A glutamate on a short helix stands out in this site on a cold-shock protein from Pseudomonadota, where the starting antibody Fv surrounds it with hydrogen bonds. Nearby lie exposed aromatic side chains and a basic loop.

Target sequence: MSTGIVKWFNSTKGYGFIQPDDGSADVFLHISAVERAGMSNIGEGKKVSFDVERGRTGKTAAVNLTAL

Starting Fv: VH: QVQLVQSGGEVKKPGASVKVSCKASGYSFSIRNISWVRQAPGQGLEWMGWIYRTIRATNYEQKFQGRVTMTTDTSTGTAYMELRSLTSDDTAVYYCARFPFPYDSPSDDPENYVWGQGTTVTVSS VL: DIQLTQSPDSLAVSLGERATINCKSSQSVTDSPEDYSDIAWYQQKPGQPPKLLIYWISDRFSGVPDRFSGSGSGTDFTLTISSLQAEDVAVYYCQQVGIGTTTFGGGTKVDIK

This is the structural model for those sequences.
Amino acid sequence: MSTGIVKWFNSTKGYGFIQPDDGSADVFLHISAVERAGMSNIGEGKKVSFDVERGRTGKTAAVNLTAL
Amino acid sequence: QVQLVQSGGEVKKPGASVKVSCKASGYSFSIRNISWVRQAPGQGLEWMGWIYRTIRATNYEQKFQGRVTMTTDTSTGTAYMELRSLTSDDTAVYYCARFPFPYDSPSDDPENYVWGQGTTVTVSS
Amino acid sequence: DIQLTQSPDSLAVSLGERATINCKSSQSVTDSPEDYSDIAWYQQKPGQPPKLLIYWISDRFSGVPDRFSGSGSGTDFTLTISSLQAEDVAVYYCQQVGIGTTTFGGGTKVDIK
């Protein structure tokens, strides 16, 4: 479980990035993770907790998203 | 046994608008987004856009920008697609559907990749 | 612009023989560094909605017969029907599925020779 702040999110393109609090590399955030979390909004500066998972694409992405 | 059930066919005059509904029936808690696709008689499939139900984010295909509005009613689980300023070129069958977008789990409920039965919209003067 | 080019436009194959349908995709210039391109395949019969056959290039959807298979990489993808059956007469569409966009190929009509 990691924490961070949404760096940016583009709802039309359906993705954005989280900047982890520990200073590690930005984490890809897909709109499906936001929707699965039941969130009605997301954007720059939103504080979140998340896990990092490698998907079928070979790319890592945020999962188990929760607003803080 | 999830199905997407669409509203009935409509006949419209040029310049009018049409609003098609799409509702999940059965067990469908995992359905998160709906896409809309149309098919003119004898033609191929044309993607119109998608909407995510909870965040209400939309992405409209460039051709339909300014003419289409996609919405949801989260209390009933119903998605809507409204197309304005109709012409005869808009005569088509309109489908709602779930597609295998990235970051969907392939081991999730296979019913998540479903199509509605289609709604025929005829635009004639 | 994302484009899908299917070939051939139509195809006649004898019962029990192999049918091969090709789909070539382009990459959108608007895609960001998270570019991701995948292919789904659909079967459509007259008066019916499309029916998903293959997703994620090669994964067969539930209930789809073994004779249907998908393959490909890069920009070149193929749907194969290893032994054509009478019920396989239909139009087949490929779909490029990206992170936030999608498009369909023009379709391939498959008939029995």
């Amino acid at each position: 479980m990691s924490t961070g702040i949404v760096k940016w999110f583009n709802s039309t393109k359906g993705y954005g990035f989280i900047q982890p609090d520990d200073g590690s590399a930005d984490v890809f955030l897909h709109i499906s993770a936001v929707e699965r979390a039941g969130m009605s909004n997301i954007g720059e500066g939103k504080k979140v907790s998340f896990d990092v998972e490698r998907g079928r694409t070979g790319k890592t992405a945020a999962v188990n998203l929760t607003a803080l | 046994q999830v199905q997407l059930v669409q509203s009935g066919g409509e006949v419209k005059k040029p310049g009018a608008s049409v609003k098609v509904s799409c509702k999940a029936s059965g067990y469908s808690f995992s359905i998160r987004n709906i896409s809309w696709v149309r098919q003119a008689p004898g033609q191929g499939l044309e993607w119109m856009g998608w909407i995510y139900r909870t965040i209400r984010a939309t992405n409209y295909e460039q051709k339909f920008q300014g003419r289409v509005t996609m919405t949801t009613d989260t209390s009933t689980g119903t998605a809507y697609m409204e197309l304005r300023s109709l012409t005869s070129d808009d005569t088509a069958v309109y489908y709602c559907a779930r597609f295998p977008f990235p970051y969907d789990s392939p081991s999730d409920d296979p019913e998540n990749y479903v199509w509605g039965q289609g709604t025929t919209v005829t635009v004639s003067s | 612009d994302i484009q899908l080019t299917q070939s051939p436009d139509s195809l006649a194959v004898s019962l029990g023989e192999r049918a091969t349908i090709n789909c070539k995709s382009s990459q959108s210039v608007t895609d960001s560094p998270e570019d991701y391109s995948d292919i789904a395949w659909y079967q459509q019969k007259p008066g019916q909605p499309p029916k998903l056959l293959i997703y994620w290039i090669s994964d067969r959807f539930s209930g789809v017969p073994d004779r249907f298979s998908g393959s490909g990489s890069g920009t070149d993808f193929t749907l194969t029907i290893s032994s054509l059956q009478a019920e396989d007469v239909a139009v087949y569409y490929c779909q490029q599925v990206g992170i936030g966009t999608t498009t369909f190929g023009g379709g391939t009509k498959v008939d029995i020779k």

All structures and shifts in binding here are computed, not measured. Numbering runs sequentially along each chain rather than following an antibody scheme. Each variant is compared with the parent sequence, meaning the best design so far.

Problem 1. Does changing light-chain glycine 100 to tyrosine help or hurt?

Solution. It hurts predicted binding badly. In CDR-L3, Gly100 only grazes target Lys13, whereas the tyrosine rests against Lys13 and Tyr15, and heavy-chain Asp104 gains a hydrogen bond to target Ser32. These added contacts do not explain the loss. The parent sequence stays.

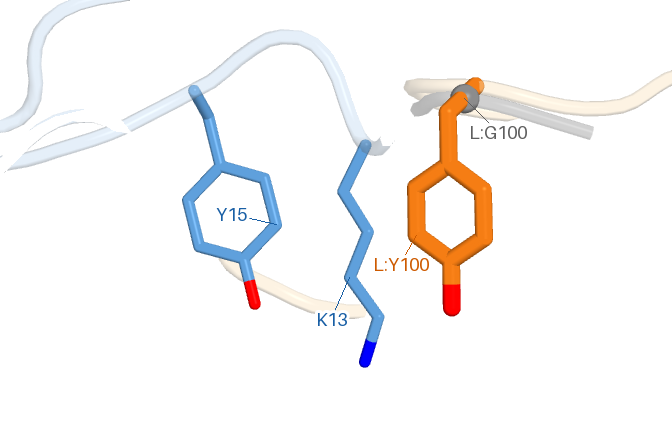
Light-chain glycine 100 to tyrosine, with the old residue in gray, the new in orange, and target Lys13 and Tyr15 in blue. Only one of the repeated predictions is pictured each time, with dashes for its possible hydrogen bonds; the text goes by what most predictions agree on, which may be fewer bonds.

Problem 2. Give a verdict on heavy-chain tyrosine 52 to glycine: tighter, looser, or the same binding?

Solution. Far looser, by prediction. This CDR-H2 ring lies against Ile31, Ser32 and Glu35 on the target helix. Without it, the complex cannot be modelled reliably, which suggests that the ring helps seat the antibody. The change is dropped.

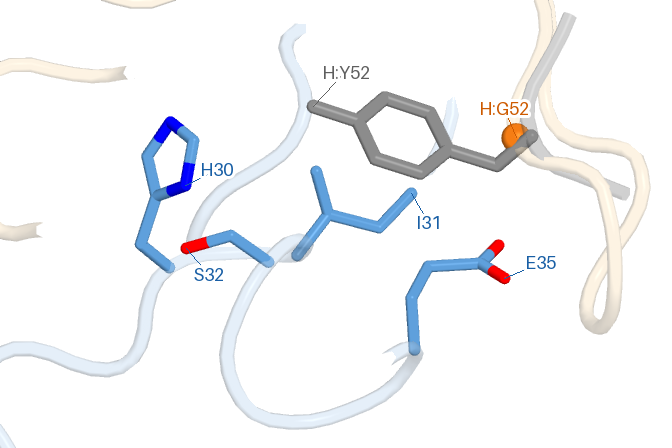
Heavy-chain tyrosine 52 to glycine, beside target His30, Ile31, Ser32 and Glu35.

Problem 3. Does heavy-chain threonine 54 to aspartate improve binding?

Solution. No, it is predicted to make binding much worse. Thr54 hydrogen-bonds to target Glu35 through both backbone and side chain, and touches Gly38. The variant's placement is uncertain, but an aspartate beside that glutamate would plausibly be repelled. The parent sequence stands.

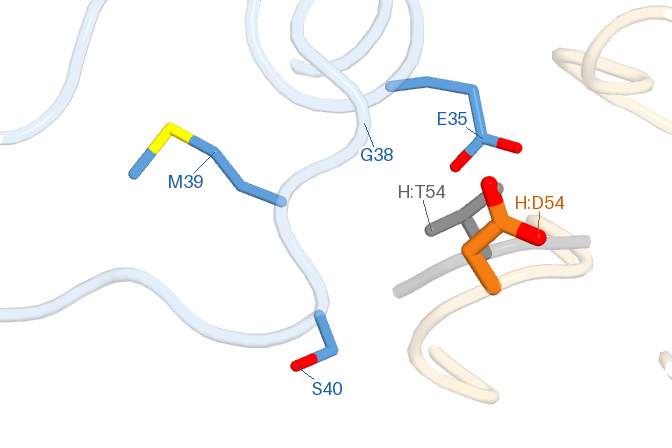
Heavy-chain threonine 54 to aspartate, with the variant laid onto the parent's pose near target Glu35 and Gly38.

Problem 4. Is binding worse or better with heavy-chain tyrosine 52 to isoleucine?

Solution. Much worse in the model, so Tyr52 stays. As with glycine, no dependable arrangement of the complex emerges. Hydrophobicity alone seems insufficient: a shorter, branched side chain probably cannot cover target Ile31, Ser32 and Glu35 as the flat ring does.

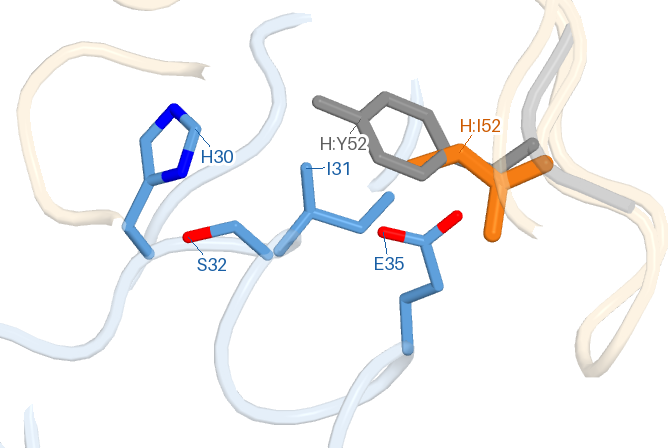
Heavy-chain tyrosine 52 to isoleucine, beside target His30, Ile31, Ser32 and Glu35.

Problem 5. How is binding affected by combining heavy-chain phenylalanine 101 to asparagine, light-chain serine 37 to valine and light-chain glycine 100 to tyrosine?

Solution. Hardly at all, by prediction, and the variant is set aside. In CDR-H3, Phe101 has no stable contact, and its replacement just brushes target His30. Light-chain position 37 makes no lasting contact either way. Light-chain Tyr100 again meets target Lys13 and Tyr15, while the backbone of heavy-chain Tyr103 gains a hydrogen bond to target Arg36. The accompanying changes apparently offset the cost that the tyrosine carries alone.

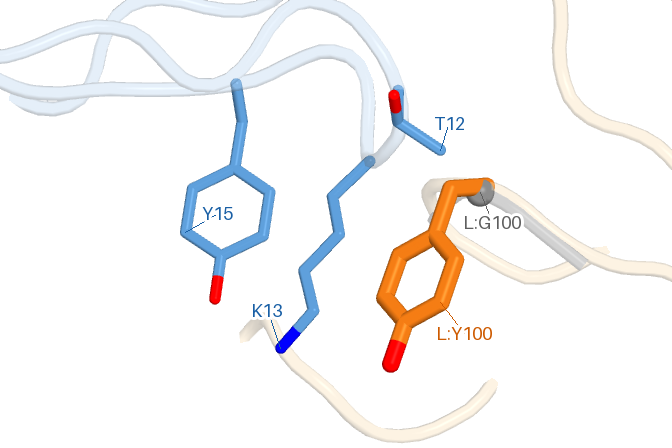
Light-chain glycine 100 to tyrosine, beside target Thr12, Lys13 and Tyr15.

Problem 6. Does heavy-chain threonine 54 to glutamate help or hurt?

Solution. It hurts computed binding greatly and is dropped. The backbone hydrogen bond to target Glu35 survives, but the side-chain bond and the Gly38 contact go, and negative charges now sit close together. Light-chain Tyr36 newly touches target Lys59 without rescuing the variant. Taken with the aspartate result, this points to repulsion from Glu35.

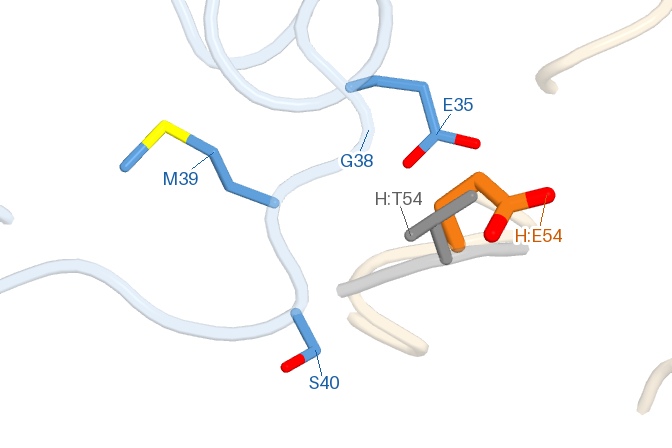
Heavy-chain threonine 54 to glutamate, beside target Glu35, Gly38, Met39 and Ser40.

Problem 7. Give a verdict on light-chain aspartate 59 to serine: tighter, looser, or the same binding?

Solution. About the same, as modelled. This CDR-L2 aspartate only skims target Arg56, and serine makes no consistent contact, so there seems little to lose in this setting. The parent sequence is retained.

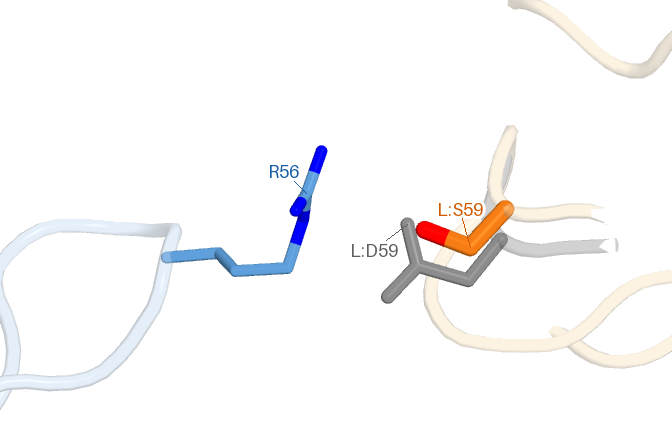
Light-chain aspartate 59 to serine near target Arg56, with the old binder laid onto the new pose.

Problem 8. Does combining heavy-chain phenylalanine 101 to asparagine, heavy-chain proline 106 to glutamate and light-chain glycine 100 to tyrosine improve binding?

Solution. Yes, predicted binding improves, and all three changes enter the parent sequence. Heavy-chain position 101 has no persistent contact before or after. Glu106 just reaches target Arg36, a complementary charge, where proline made no stable contact. Light-chain Tyr100 lies against target Lys13 and Tyr15.

Other heavy-chain contacts shift. Ile55 now presses on target Glu35, and Tyr103 touches target Thr57 and forms a backbone hydrogen bond to His30. Meanwhile, Arg53 loses its backbone bond to target Glu35, Thr54 leaves target Gly38, and Ala57 leaves target Ser11. No single change can take the credit.

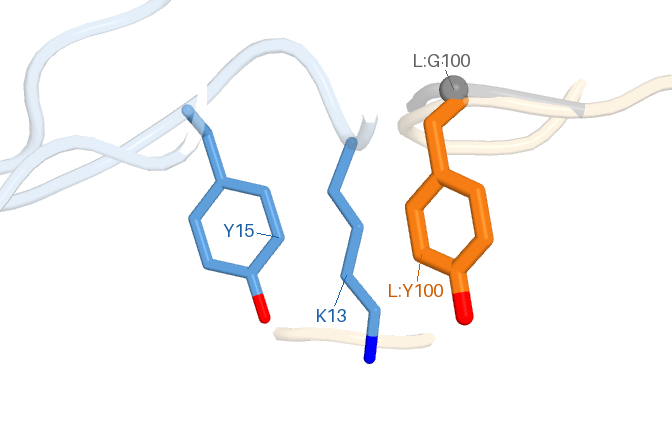
Light-chain glycine 100 to tyrosine, beside target Lys13 and Tyr15.

Problem 9. Is binding worse or better with heavy-chain serine 105 to tyrosine?

Solution. Better, by prediction, and the change is carried forward. Ser105 in CDR-H3 hydrogen-bonds to target Arg36 and, through its backbone, to Ser32. Tyrosine instead lies across Glu53, Gly55, Ala61 and Val63 on the target's strands and hydrogen-bonds to the Lys59 backbone. The small glycine and alanine probably leave room for a ring. Heavy-chain Glu106 also gains contact with target Val63 and a bond to the Asn64 backbone, although heavy-chain Tyr103 loses its bond to target His30.

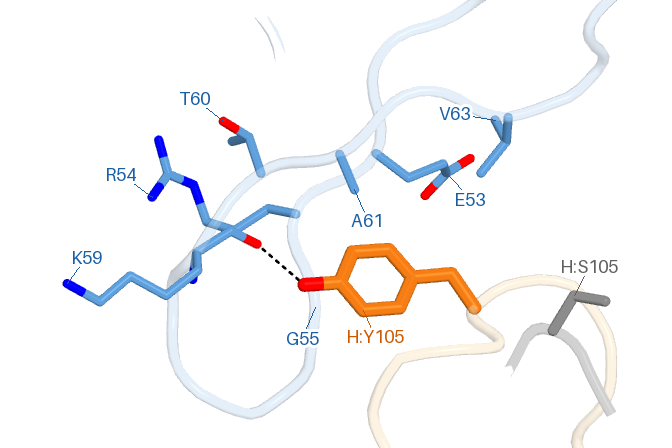
Heavy-chain serine 105 to tyrosine, beside target Glu53, Gly55, Lys59, Ala61 and Val63.

Problem 10. How is binding affected by heavy-chain threonine 54 to phenylalanine?

Solution. Positively, in the model, so this variant becomes the parent sequence. Phenylalanine gives up the side-chain hydrogen bond to target Glu35, keeps the backbone one, and settles against Glu35 and Gly38. Heavy-chain Arg53 regains its backbone bond to Glu35, and light-chain Pro33 meets target Gly58. An uncharged ring likely supplies useful surface without the repulsion that the acids face.

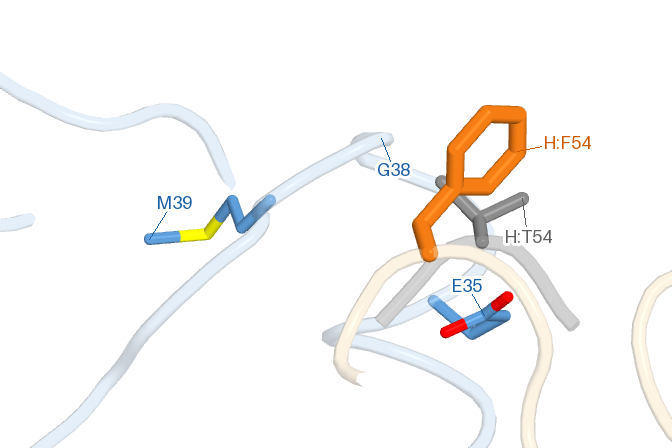
Heavy-chain threonine 54 to phenylalanine, beside target Glu35, Gly38 and Met39.

Problem 11. Does heavy-chain tryptophan 50 to isoleucine help or hurt?

Solution. It hurts predicted binding, so Trp50 stays. The broad indole touches target Gly14 and Ile31, which isoleucine seems too small to reach. Light-chain Tyr100 picks up contacts with target Ser11, Thr12 and Gly14, but heavy-chain Ala57 loses target Ser11, and light-chain Pro33 and Trp56 lose target Gly58 and Thr57, respectively.

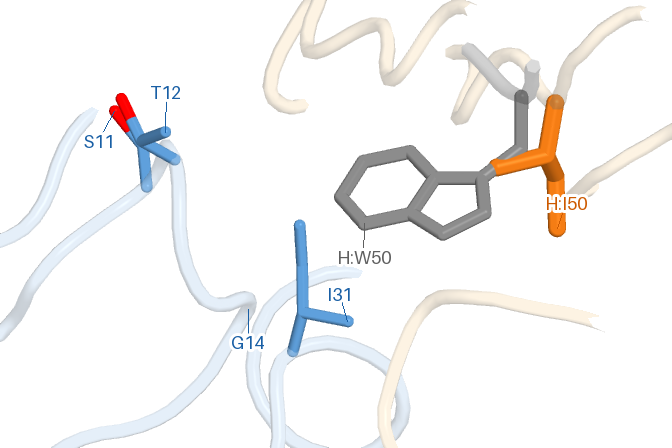
Heavy-chain tryptophan 50 to isoleucine, beside target Ser11, Thr12, Gly14 and Ile31.

Problem 12. Give a verdict on heavy-chain isoleucine 55 to valine: tighter, looser, or the same binding?

Solution. Looser, as computed, and the change is discarded. Valine keeps the contact with target Ile31 and the backbone bond to Glu35, and adds packing against Val34 and Glu35, so local contacts do not explain the result. Farther away, heavy-chain Tyr105 gains target Thr60, while light-chain Pro33, Trp56 and Ile99 lose target Gly58, Thr57 and Phe28, respectively. The antibody may shift at the light chain's expense.

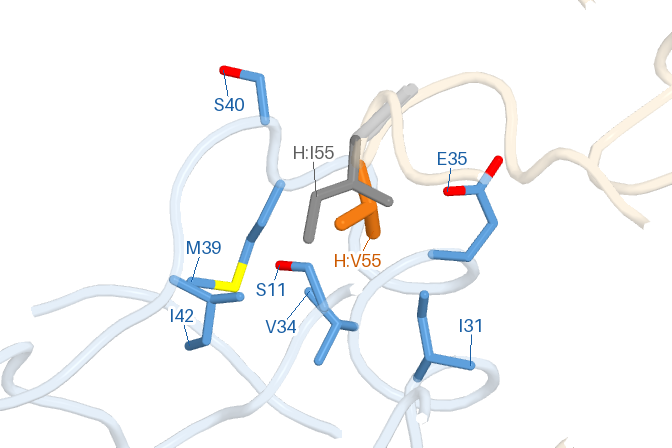
Heavy-chain isoleucine 55 to valine, beside target Ile31, Val34 and Glu35.

Problem 13. Does heavy-chain tyrosine 105 to tryptophan improve binding?

Solution. No, binding is expected to be far worse. Tyr105 in the parent sequence hydrogen-bonds to target Thr57 and the Lys59 backbone while covering Glu53, Gly55, Lys59, Ala61 and Val63. Tryptophan retains only Gly55 and Ala61. Heavy-chain Tyr103 and Glu106 and light-chain Pro33 also lose contacts. The site appears to need tyrosine's shape and hydroxyl more than aromatic bulk, and Tyr105 stays.

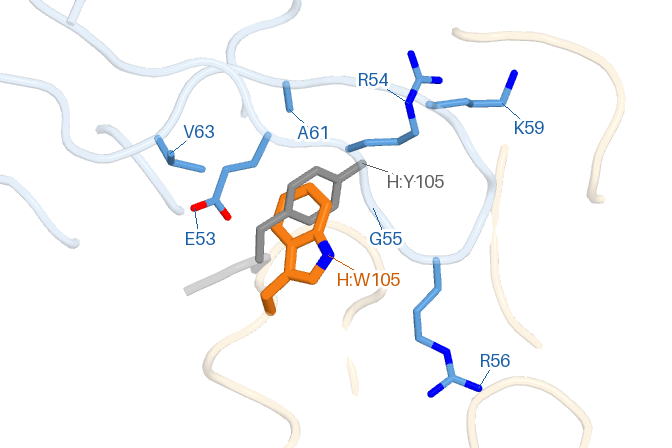
Heavy-chain tyrosine 105 to tryptophan, beside target Glu53, Gly55, Lys59, Ala61 and Val63.

Problem 14. Is binding worse or better with light-chain proline 33 to valine?

Solution. Worse, by prediction. Pro33 nestles against target Gly58 and Lys59, whereas valine holds no regular contact, and light-chain Trp56 loses target Thr57. Proline's rigid ring may keep CDR-L1 shaped to meet this edge of the target. The parent sequence is unchanged.

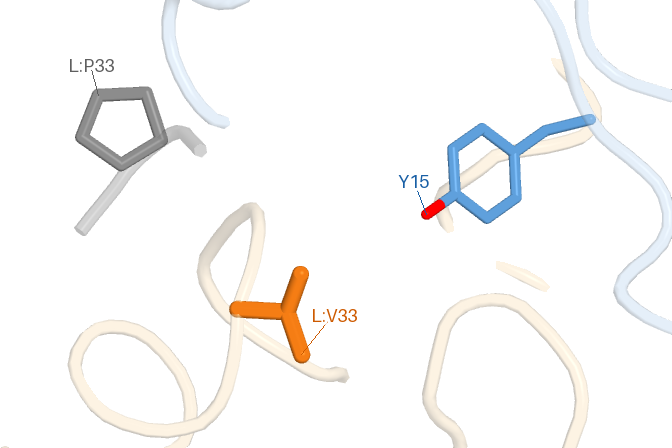
Light-chain proline 33 to valine, with target Tyr15 drawn and the old binder laid onto the new pose.

Problem 15. How is binding affected by combining heavy-chain tyrosine 105 to serine, heavy-chain glutamate 106 to isoleucine and light-chain isoleucine 99 to valine?

Solution. Very negatively, in the model, and none of the changes is kept. Ser105 trades the ring's broad contacts for a hydrogen bond to target Arg36. Ile106 forfeits the glutamate's salt bridge with target Arg36, its packing on Val63 and its bond to the Asn64 backbone. Light-chain Val99 keeps target Tyr15 and His30 but loses Phe28. Elsewhere, contacts with target Thr57 and Gly58 fall away, while light-chain Tyr36 gains target Lys59. Any of the three changes could contribute to the decline.

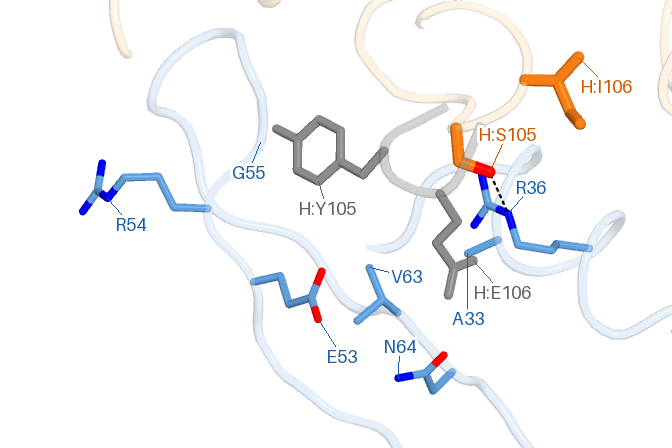
Heavy-chain tyrosine 105 to serine and glutamate 106 to isoleucine, beside target Arg36, Glu53, Gly55, Val63 and Asn64.

The best design is the variant from Problem 10, carrying heavy-chain Phe54, Asn101, Tyr105 and Glu106 with light-chain Tyr100. It is predicted to bind far better than the start, through a confidently modelled interface.

Final Fv: VH: QVQLVQSGGEVKKPGASVKVSCKASGYSFSIRNISWVRQAPGQGLEWMGWIYRFIRATNYEQKFQGRVTMTTDTSTGTAYMELRSLTSDDTAVYYCARFPNPYDYESDDPENYVWGQGTTVTVSS VL: DIQLTQSPDSLAVSLGERATINCKSSQSVTDSPEDYSDIAWYQQKPGQPPKLLIYWISDRFSGVPDRFSGSGSGTDFTLTISSLQAEDVAVYYCQQVGIYTTTFGGGTKVDIK

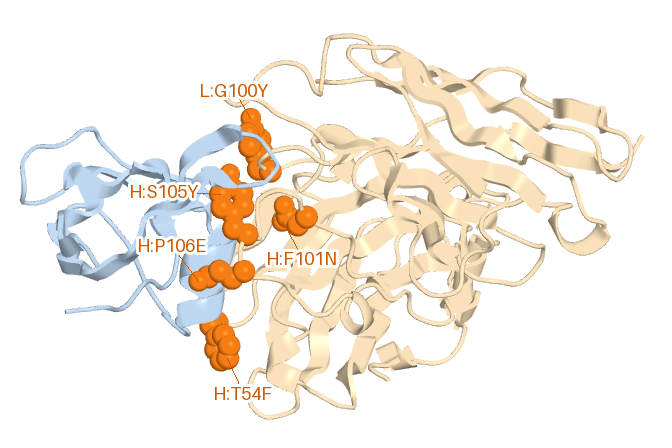
The final complex, with the target pale blue, the binder pale orange, and side chains that differ from the start as orange spheres.

At the target helix, the predictions favor large, uncharged heavy-chain side chains: Trp50, Tyr52 and Ile55 around target Ile31, and Phe54 against target Glu35 and Gly38, with the CDR-H2 backbone bonding to Glu35. On the strands, they favor heavy-chain Tyr105, which combines a flat ring with a hydrogen-bonding tip. Heavy-chain Asp104 and Glu106 pair with target Arg36, and light-chain Ile99 covers target Tyr15 and Phe28, though their individual worth is untested. Light-chain Pro33 suits the edge at target Gly58 and Lys59.

The predictions disfavor an acid at heavy-chain position 54, smaller residues at heavy-chain 50, 52 or 55, tryptophan at heavy-chain 105 and valine at light-chain 33. Light-chain Tyr100 depends on context: it is costly alone and tolerated here only in combinations that include heavy-chain Asn101.